# Fitting an antibody to a cold-shock domain

Let's begin with a tryptophan, the only one in our target, a bacterial protein containing a cold-shock domain (CSD). It sits on a beta strand, in a site that also offers two tyrosines and loops rich in acidic residues. Our binder is an antibody Fv.

The target: MEMREIGIVKWYDSCGGSGYIARKKGEDVYVHQSAVRSGTVGCYLREGVAVEFTLIEDSEGSRAHDVVLIR

The starting design: VH: QVQLVQSGAEVKKPGSSVKVSCKASGGTFSHQIIHWVRQAPGQGLEWMGGILPGSGITDYNQRFKGRVTITADESTSTAYMELSSLRSEDTAVYYCARPGGKYGSTRYFAYWGQGTLVTVSS VL: DIVMTQTPLSLSVTPGQPASISCRSSQSLVTSGGMNKLHWYLQKPGQSPQLLIYFASKRLSGVPDRFSGSGSGTDFTLKISRVEAEDVGVYYCMQSLELPLTFGQGTKLEIK

The two are predicted to dock like this:
Amino acid sequence: MEMREIGIVKWYDSCGGSGYIARKKGEDVYVHQSAVRSGTVGCYLREGVAVEFTLIEDSEGSRAHDVVLIR
Amino acid sequence: QVQLVQSGAEVKKPGSSVKVSCKASGGTFSHQIIHWVRQAPGQGLEWMGGILPGSGITDYNQRFKGRVTITADESTSTAYMELSSLRSEDTAVYYCARPGGKYGSTRYFAYWGQGTLVTVSS
Amino acid sequence: DIVMTQTPLSLSVTPGQPASISCRSSQSLVTSGGMNKLHWYLQKPGQSPQLLIYFASKRLSGVPDRFSGSGSGTDFTLKISRVEAEDVGVYYCMQSLELPLTFGQGTKLEIK
């Protein structure tokens, strides 16, 4: 099941290029830098940035695809 | 294989503090939230809080009103739960637990420590 | 906080007979993506809890297929098709939709 949500990157591990997005409700969402929408120059994940993303949710956990940084 | 090994049983007096450890093996410690759940004798399970070890970010059950402090040490892959201002009602078995799944923020507990009995008596 | 209510609180079953345990939440546990944030644990005498069913109906690897979970929203059921002696213990449901995580009171299953 896929849907777009908005959240804020709460933690980012620069060594692995991954972290977690906090949402208003629900468990945190895993995000990897490679999920940031292609062709978006200068858009890097870091703690505190707001993002819009497609939520992928299943028994392995929640993760983000097609991530767009919101200014 | 994921394994959670806890520190041994403790006997404490009212008003003191206890710190229980939980050593994790098998998995990525920094990305896996470690939760704490307690069970008073003959009672059900009560969630106390959890920590994301890589960030140090914690969430606490407000029922404990700041008496619980959860920390983690990445160098030893060990999480800690400290409960202060102990009361007789805090006598319980304390468990650490970790979620299953590939992405470590899920909230179902696939792995449990063996439990640590803390007895608070005067 | 989401309140989880289990019924019955105690269940005595003849070996080989079915058992059914109900769990009701004070609010819906289904996400917009259709996932029910409801999980079942068994605590055998003297042991730590162990996960049986997650996301209402998924059986953890190694759990016998006589265990099944069903339900959606606020009403959930754990069924054991044929109770065996090793199934004795206390069964808990838990919601994981929002913090604090909350458990049902437990259902003690005994063999008669």

Binder residues are marked VH or VL, and unmarked residues belong to the target. Numbering runs sequentially along each chain. All structures and outcomes here are computed rather than measured, with each effect inferred from a predicted interface.

At the outset, VH CDR-H1 and CDR-H2 cover target Trp11 and Tyr20, CDR-H3 reaches from Tyr20 to Glu27 and Glu60, and VL meets the stretch from Glu57 to Ser59. Each trial alters the best design so far, which we call the working design.

## The acidic loops

Trial 1 is VL Met35Arg, in CDR-L1, and its predicted consequence is weakened binding. Methionine rests against target Glu57 and Asp58. Arginine keeps both contacts and adds a salt bridge to Glu57, but VL Lys37 now lies near the like-charged target Arg23, and VL Thr31 loses its packing against Glu57. Those costs may outweigh the new charge pair.

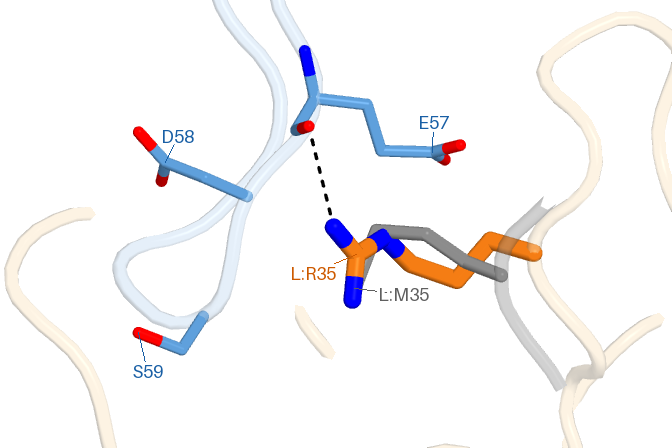
VL Met35Arg beside target Glu57, Asp58 and Ser59, with the old side chain gray, the new one orange and target residues blue. Dashes in these pictures mark polar contacts in a single prediction; the text follows the consensus of the predictions, so the two can differ.

In trial 2, the variant with VH Gly101Glu, VH Arg107Gly and VL Tyr54Arg is modelled as a severely compromised binder. It gives up the arginine lying against target Glu27, replaces a framework tyrosine touching Ser59, and puts an acid near Glu60. No reliable complex emerges, and any of the three could be responsible.

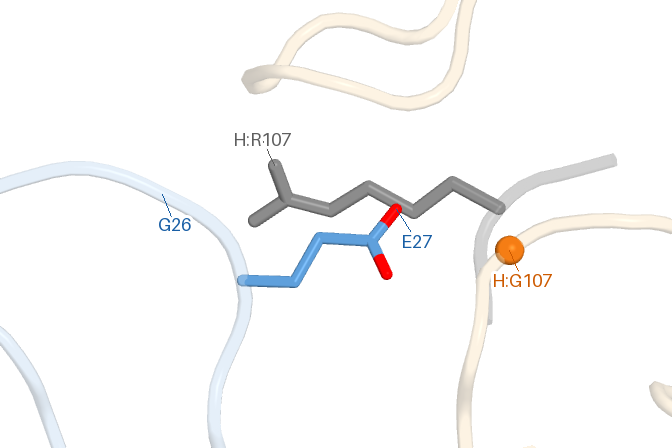
VH Arg107Gly near target Gly26 and Glu27.

Introduce VH Gly101Lys and VL Thr31His, in trial 3, and what you get is a steep decline in predicted binding. The glycine only grazes target Ser59 and Glu60, while the threonine hydrogen-bonds to Glu57. Both replacements are larger, so crowding is plausible, but the variant's placement is too uncertain to tell.

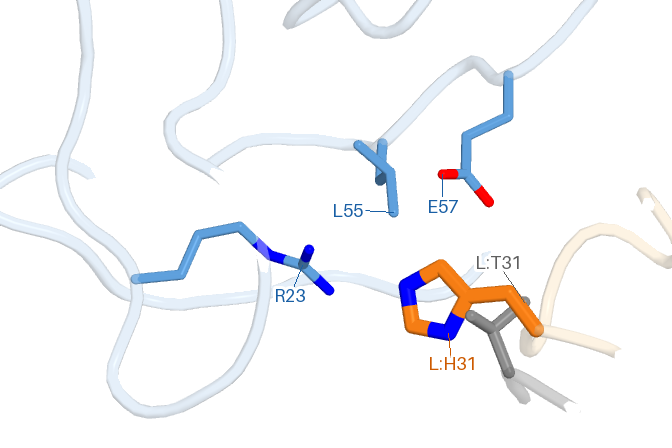
VL Thr31His near target Arg23, Leu55 and Glu57.

With VL Met35Leu, in trial 4, the binder is predicted to hold the target about as tightly as before. Leucine lies against Glu57 and Asp58 just as methionine does, suggesting that either nonpolar side chain serves. The working design keeps methionine.

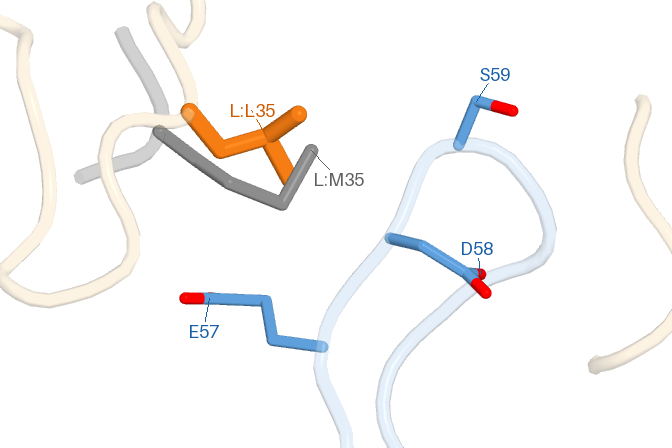
VL Met35Leu beside target Glu57, Asp58 and Ser59.

## CDR-H3 and its surroundings

Trial 5 combines VH Ile57Phe, VH Tyr103Trp and VH Gly104Ala, and the computed consequence is weaker binding. Phenylalanine still touches target Lys10, tryptophan keeps the tyrosine's partners, and alanine adds packing against Tyr20. Elsewhere, however, VH His31 loses Asp13 and its hydrogen bond to Ser18, while VH Ser105 leaves Tyr20 and gains a bond to the Ser62 backbone. The added bulk may be nudging neighbours aside.

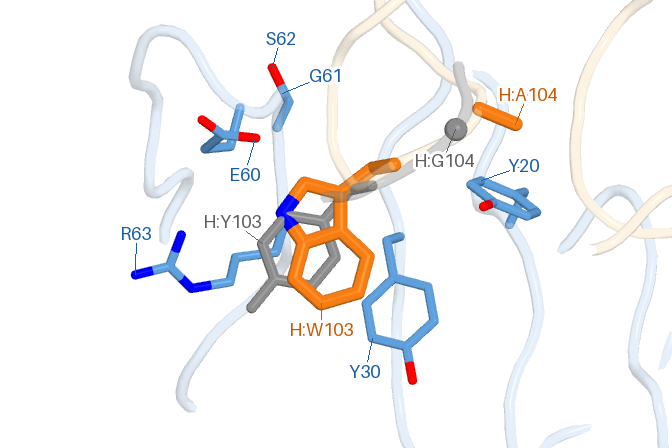
VH Tyr103Trp and VH Gly104Ala among target Tyr20, Tyr30 and Glu60 through Arg63.

The trial 6 variant, VH Tyr103Thr with VL Glu98Arg, behaves in prediction as a much poorer binder. The tyrosine ring nestles against target Tyr30, Glu60, Gly61 and Arg63, a surface threonine is probably too small to cover. The CDR-L3 substitution also puts a positive charge near Lys25. With no dependable structure, both explanations remain open.

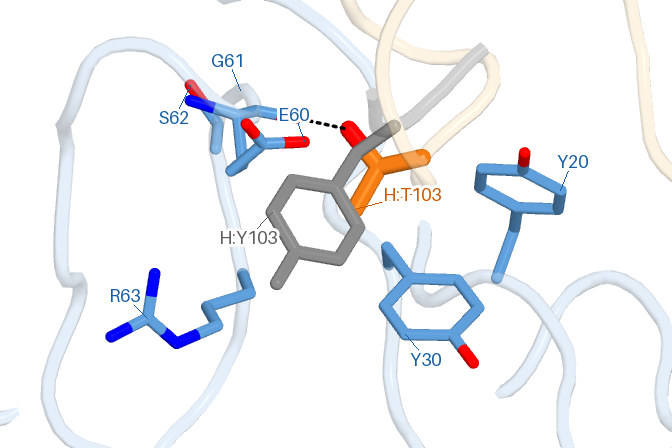
VH Tyr103Thr among target Tyr20, Tyr30 and Glu60 through Arg63.

Make VH Ser30Met and VH Arg107Tyr, in trial 7, and you get a large fall in expected binding. The serine merely brushes target Trp11, whereas the arginine lies against Glu27, where its charge suits the acid. The variant has no settled placement, and this trial alone cannot separate the two substitutions.

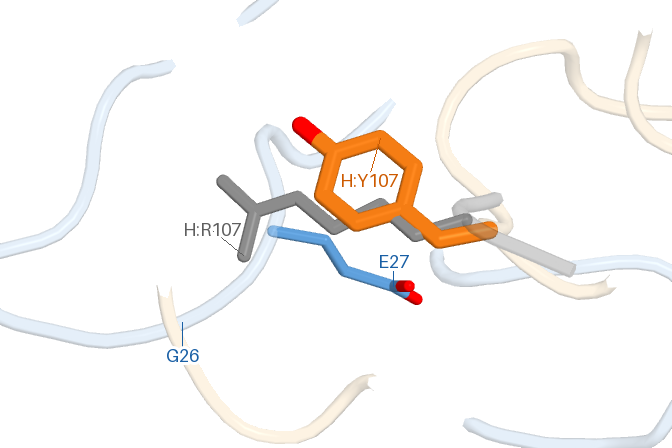
VH Arg107Tyr near target Gly26 and Glu27.

With VH Tyr103Phe and VL Met35Leu, in trial 8, the modelled binder appears to bind just about as tightly. Phenylalanine retains the tyrosine's packing and its backbone hydrogen bond to target Glu60, and leucine again stands in for methionine. The tyrosine hydroxyl therefore looks dispensable. Neither substitution is carried forward.

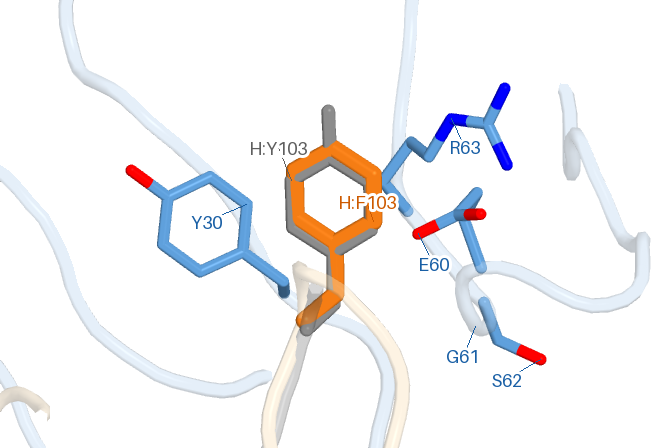
VH Tyr103Phe beside target Tyr30 and Glu60 through Arg63.

Trial 9 is VH Ser105Arg, whose predicted consequence is weakened binding. Serine fits against target Tyr20 and Asp28 and hydrogen-bonds to the Asp28 backbone. Arginine trades that bond for a salt bridge with Asp28, but also approaches the positive Lys10, and VH Gly104 loses its backbone bond to Tyr20. This spot seems to suit a short side chain with a hydroxyl.

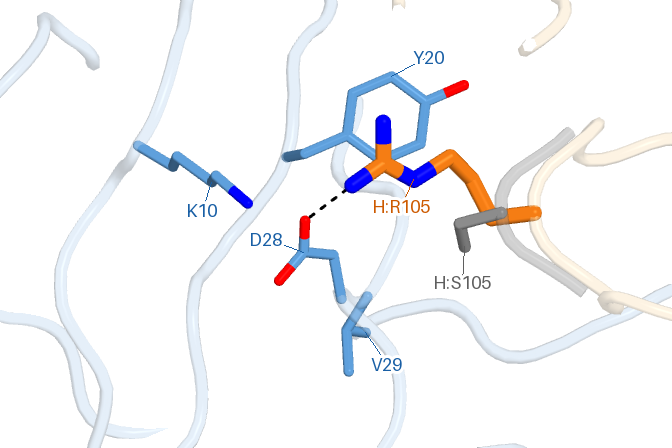
VH Ser105Arg among target Lys10, Tyr20, Asp28 and Val29.

In trial 10, the variant carrying VH Ser30Asp, VH Gly101His and VH Gly104Val is computed to be a badly compromised binder. VH Gly101 skirts target Ser59 and Glu60, and VH Gly104 brings its backbone up to Tyr20. Glycine permits tight turns and close approaches, so replacing both may distort CDR-H3, although we have no trustworthy complex to check, and the new acid near Trp11 could also matter.

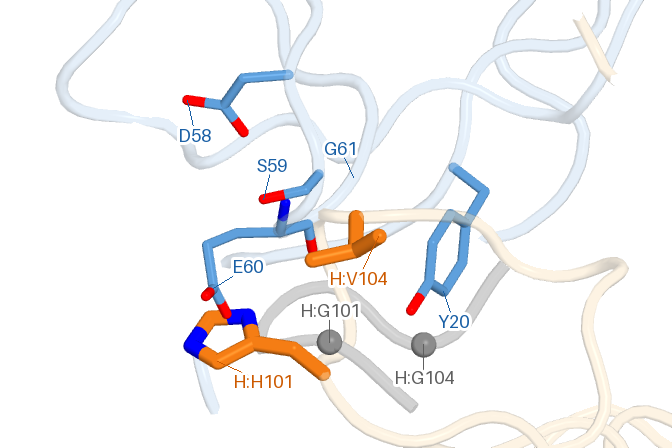
VH Gly104Val and VH Gly101His, laid onto the earlier design's pose, near target Tyr20 and Asp58 through Gly61.

Introduce VH Ser55Asp, VH Thr106His and VL Glu98Leu, in trial 11, and predicted binding drops sharply. The serine touches target Trp11, the threonine skims Glu27, Glu60 and Gly61, and the glutamate just reaches Lys25. A charge against the tryptophan, extra bulk in CDR-H3 or the lost acid could each hurt; the new contacts cannot be read reliably.

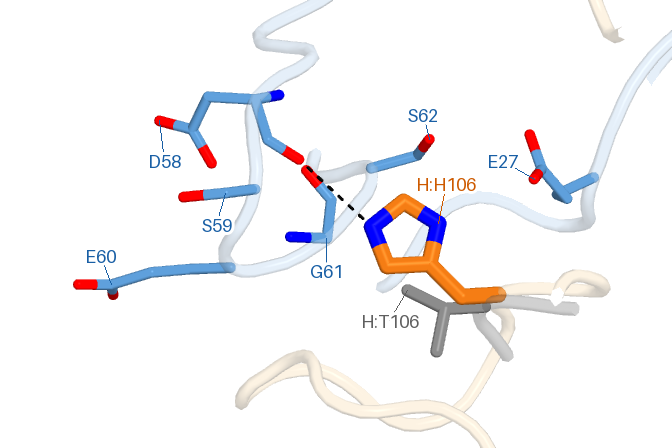
VH Thr106His near target Glu27 and Asp58 through Ser62.

With VH His31Val and VH Arg107Lys, in trial 12, the binder is expected to hold the target less tightly. Valine keeps Trp11 and the backbone bond to Tyr20, but loses histidine's contacts with Asp13 and Ser18. Lysine makes a salt bridge with Glu27, yet VH Ser105 comes away from Tyr20 and Asp28. Again, a new charge pair apparently fails to cover losses elsewhere.

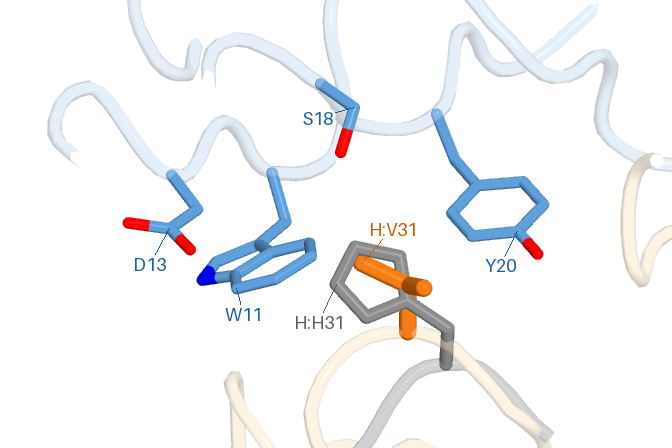
VH His31Val among target Trp11, Asp13, Ser18 and Tyr20.

Trial 13 takes VH Arg107Tyr alone, and the predicted consequence is greatly weakened binding. No convincing complex forms, so this substitution would suffice to explain trial 7. A rigid, neutral ring is presumably a poor replacement for a flexible, positive side chain against target Glu27. Our working design is still the starting one.

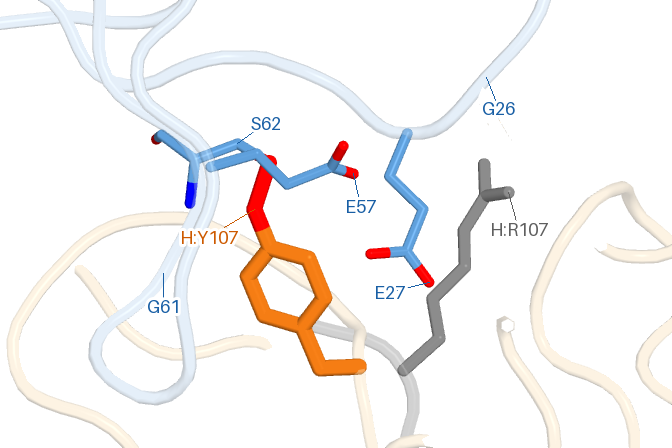
VH Arg107Tyr near target Gly26, Glu27, Glu57, Gly61 and Ser62.

## Around Trp11 and Tyr20

The trial 14 variant, VH Gly54Val with VH Thr106Ser, is modelled as an improved binder. In CDR-H2, glycine hardly reaches target Trp11, whereas valine lays a nonpolar side chain against it. VH Ile57 also meets Trp11, while VH His31 leaves Trp11, Asp13 and Ser18 and gains a hydrogen bond to Tyr20. The new serine, like the threonine, has only glancing contacts. Covering the tryptophan is an attractive explanation, but neither substitution is tested alone. Both enter the working design.

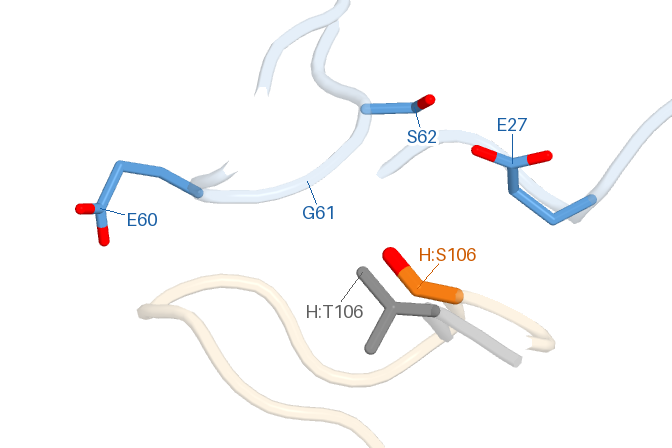
VH Thr106Ser near target Glu27, Glu60, Gly61 and Ser62.

Add VH Ile33Thr, VH Ser105Thr and VL Glu98Asp, in trial 15, and what you get is an improvement in predicted binding. VH Thr105 preserves serine's packing against target Tyr20 and Asp28, and its bond to the Asp28 backbone. VL Glu98 by now forms a salt bridge with Lys25, which aspartate retains. VH position 33 has no lasting target contact either way. Such similar contacts leave the gain unexplained, and all three substitutions go forward.

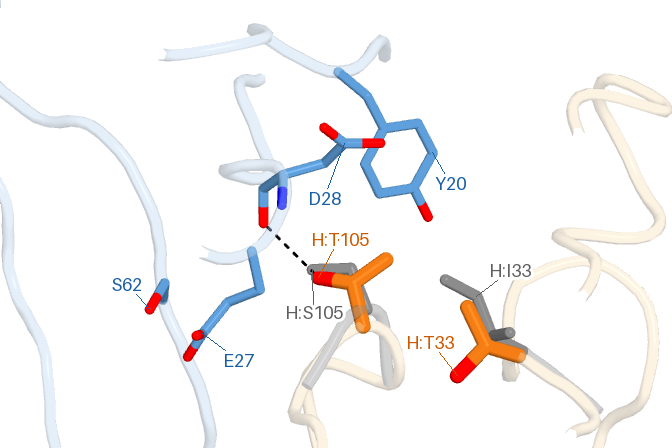
VH Ser105Thr and VH Ile33Thr, with target Tyr20, Glu27, Asp28 and Ser62.

With VH Gln32His, in trial 16, the binder is predicted to bind more tightly. Neither residue at this CDR-H1 position steadily touches the target, so the contacts offer no reason; an effect on loop shape is one possibility. Histidine joins the working design.

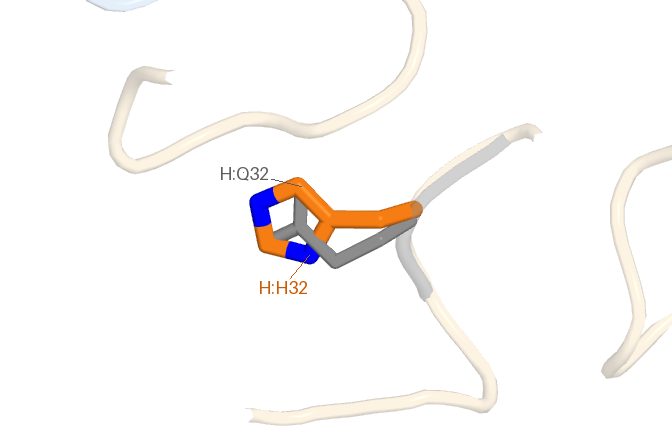
VH Gln32His, with no target residue close enough to be drawn.

## The flanks at Lys10 and Ser59

Trial 17 pairs VH Ile57His with VH Gly101Ala, and the computed consequence is essentially preserved binding. Histidine touches target Lys10 as isoleucine does, and alanine turns glycine's glancing approach to Glu60 into packing. There seems to be room for a methyl group here, but the working design stays as it is.

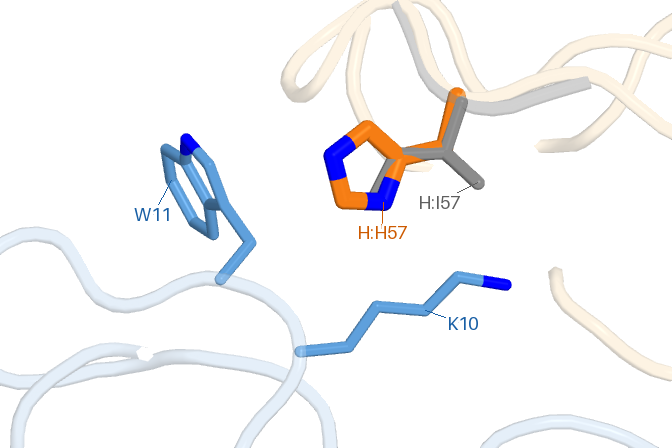
VH Ile57His beside target Lys10 and Trp11.

In trial 18, the variant with VH Tyr108Phe, VL Tyr54Asp and VL Leu97Ile behaves in prediction much like the working design. Aspartate hydrogen-bonds to target Ser59 where tyrosine leans against it, and the other two positions remain marginal contacts. Nearby, VL Met35 leaves Glu57 and Asp58 as VL Lys37 and VL Phe55 take up that packing. These exchanges may cancel out, and none of the substitutions is kept.

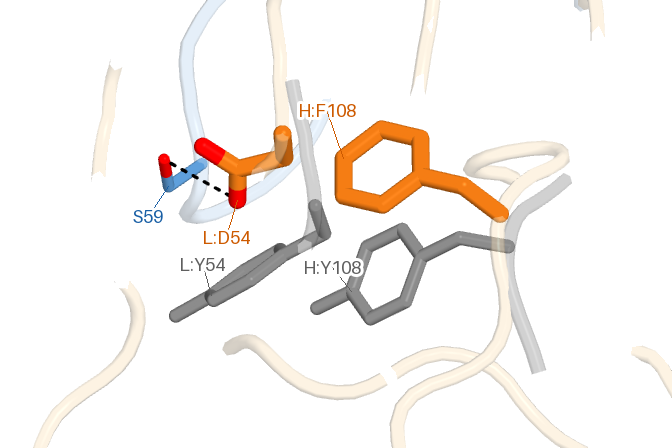
VL Tyr54Asp and VH Tyr108Phe beside target Ser59.

## The whole interface

The best design is the one from trial 16: VH: QVQLVQSGAEVKKPGSSVKVSCKASGGTFSHHTIHWVRQAPGQGLEWMGGILPVSGITDYNQRFKGRVTITADESTSTAYMELSSLRSEDTAVYYCARPGGKYGTSRYFAYWGQGTLVTVSS VL: DIVMTQTPLSLSVTPGQPASISCRSSQSLVTSGGMNKLHWYLQKPGQSPQLLIYFASKRLSGVPDRFSGSGSGTDFTLKISRVEAEDVGVYYCMQSLDLPLTFGQGTKLEIK

It carries VH Gln32His, Ile33Thr, Gly54Val, Ser105Thr and Thr106Ser, together with VL Glu98Asp. Its interface is confidently modelled, and its predicted binding is far better than at the start.

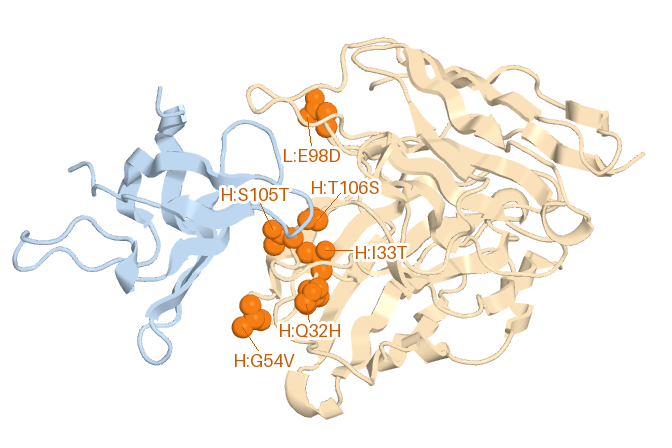
The final complex, with the target pale blue, the binder pale orange and side chains that differ from the start as orange spheres.

So what does this target want? On its aromatic strands, the predictions favor modest side chains that fit closely: VH Val54 and VH Ser55 against Trp11, and VH Leu52 and a hydrogen-bonding VH His31 against Tyr20. They favor a short hydroxyl residue at VH 105 to meet the Asp28 backbone, and tyrosine or phenylalanine at VH 103 against Tyr30 and the Glu60 loop. Away from direct contact, they prefer histidine to glutamine at VH 32.

Around the loops, the favored design matches charges, with VH Arg107 at Glu27, VL Lys37 bridging Glu27 and Glu57, and an acid at VL 98 facing Lys25. VL Thr31 supplies a hydrogen bond to Glu57, with methionine or leucine alongside at VL 35.

The predictions argue against tyrosine at VH 107, and against arginine at VH 105 or VL 35, where a new salt bridge comes with like charges drawn together nearby. More tentatively, since those substitutions always come with others, they discourage bulky replacements for the glycines at VH 101 and VH 104.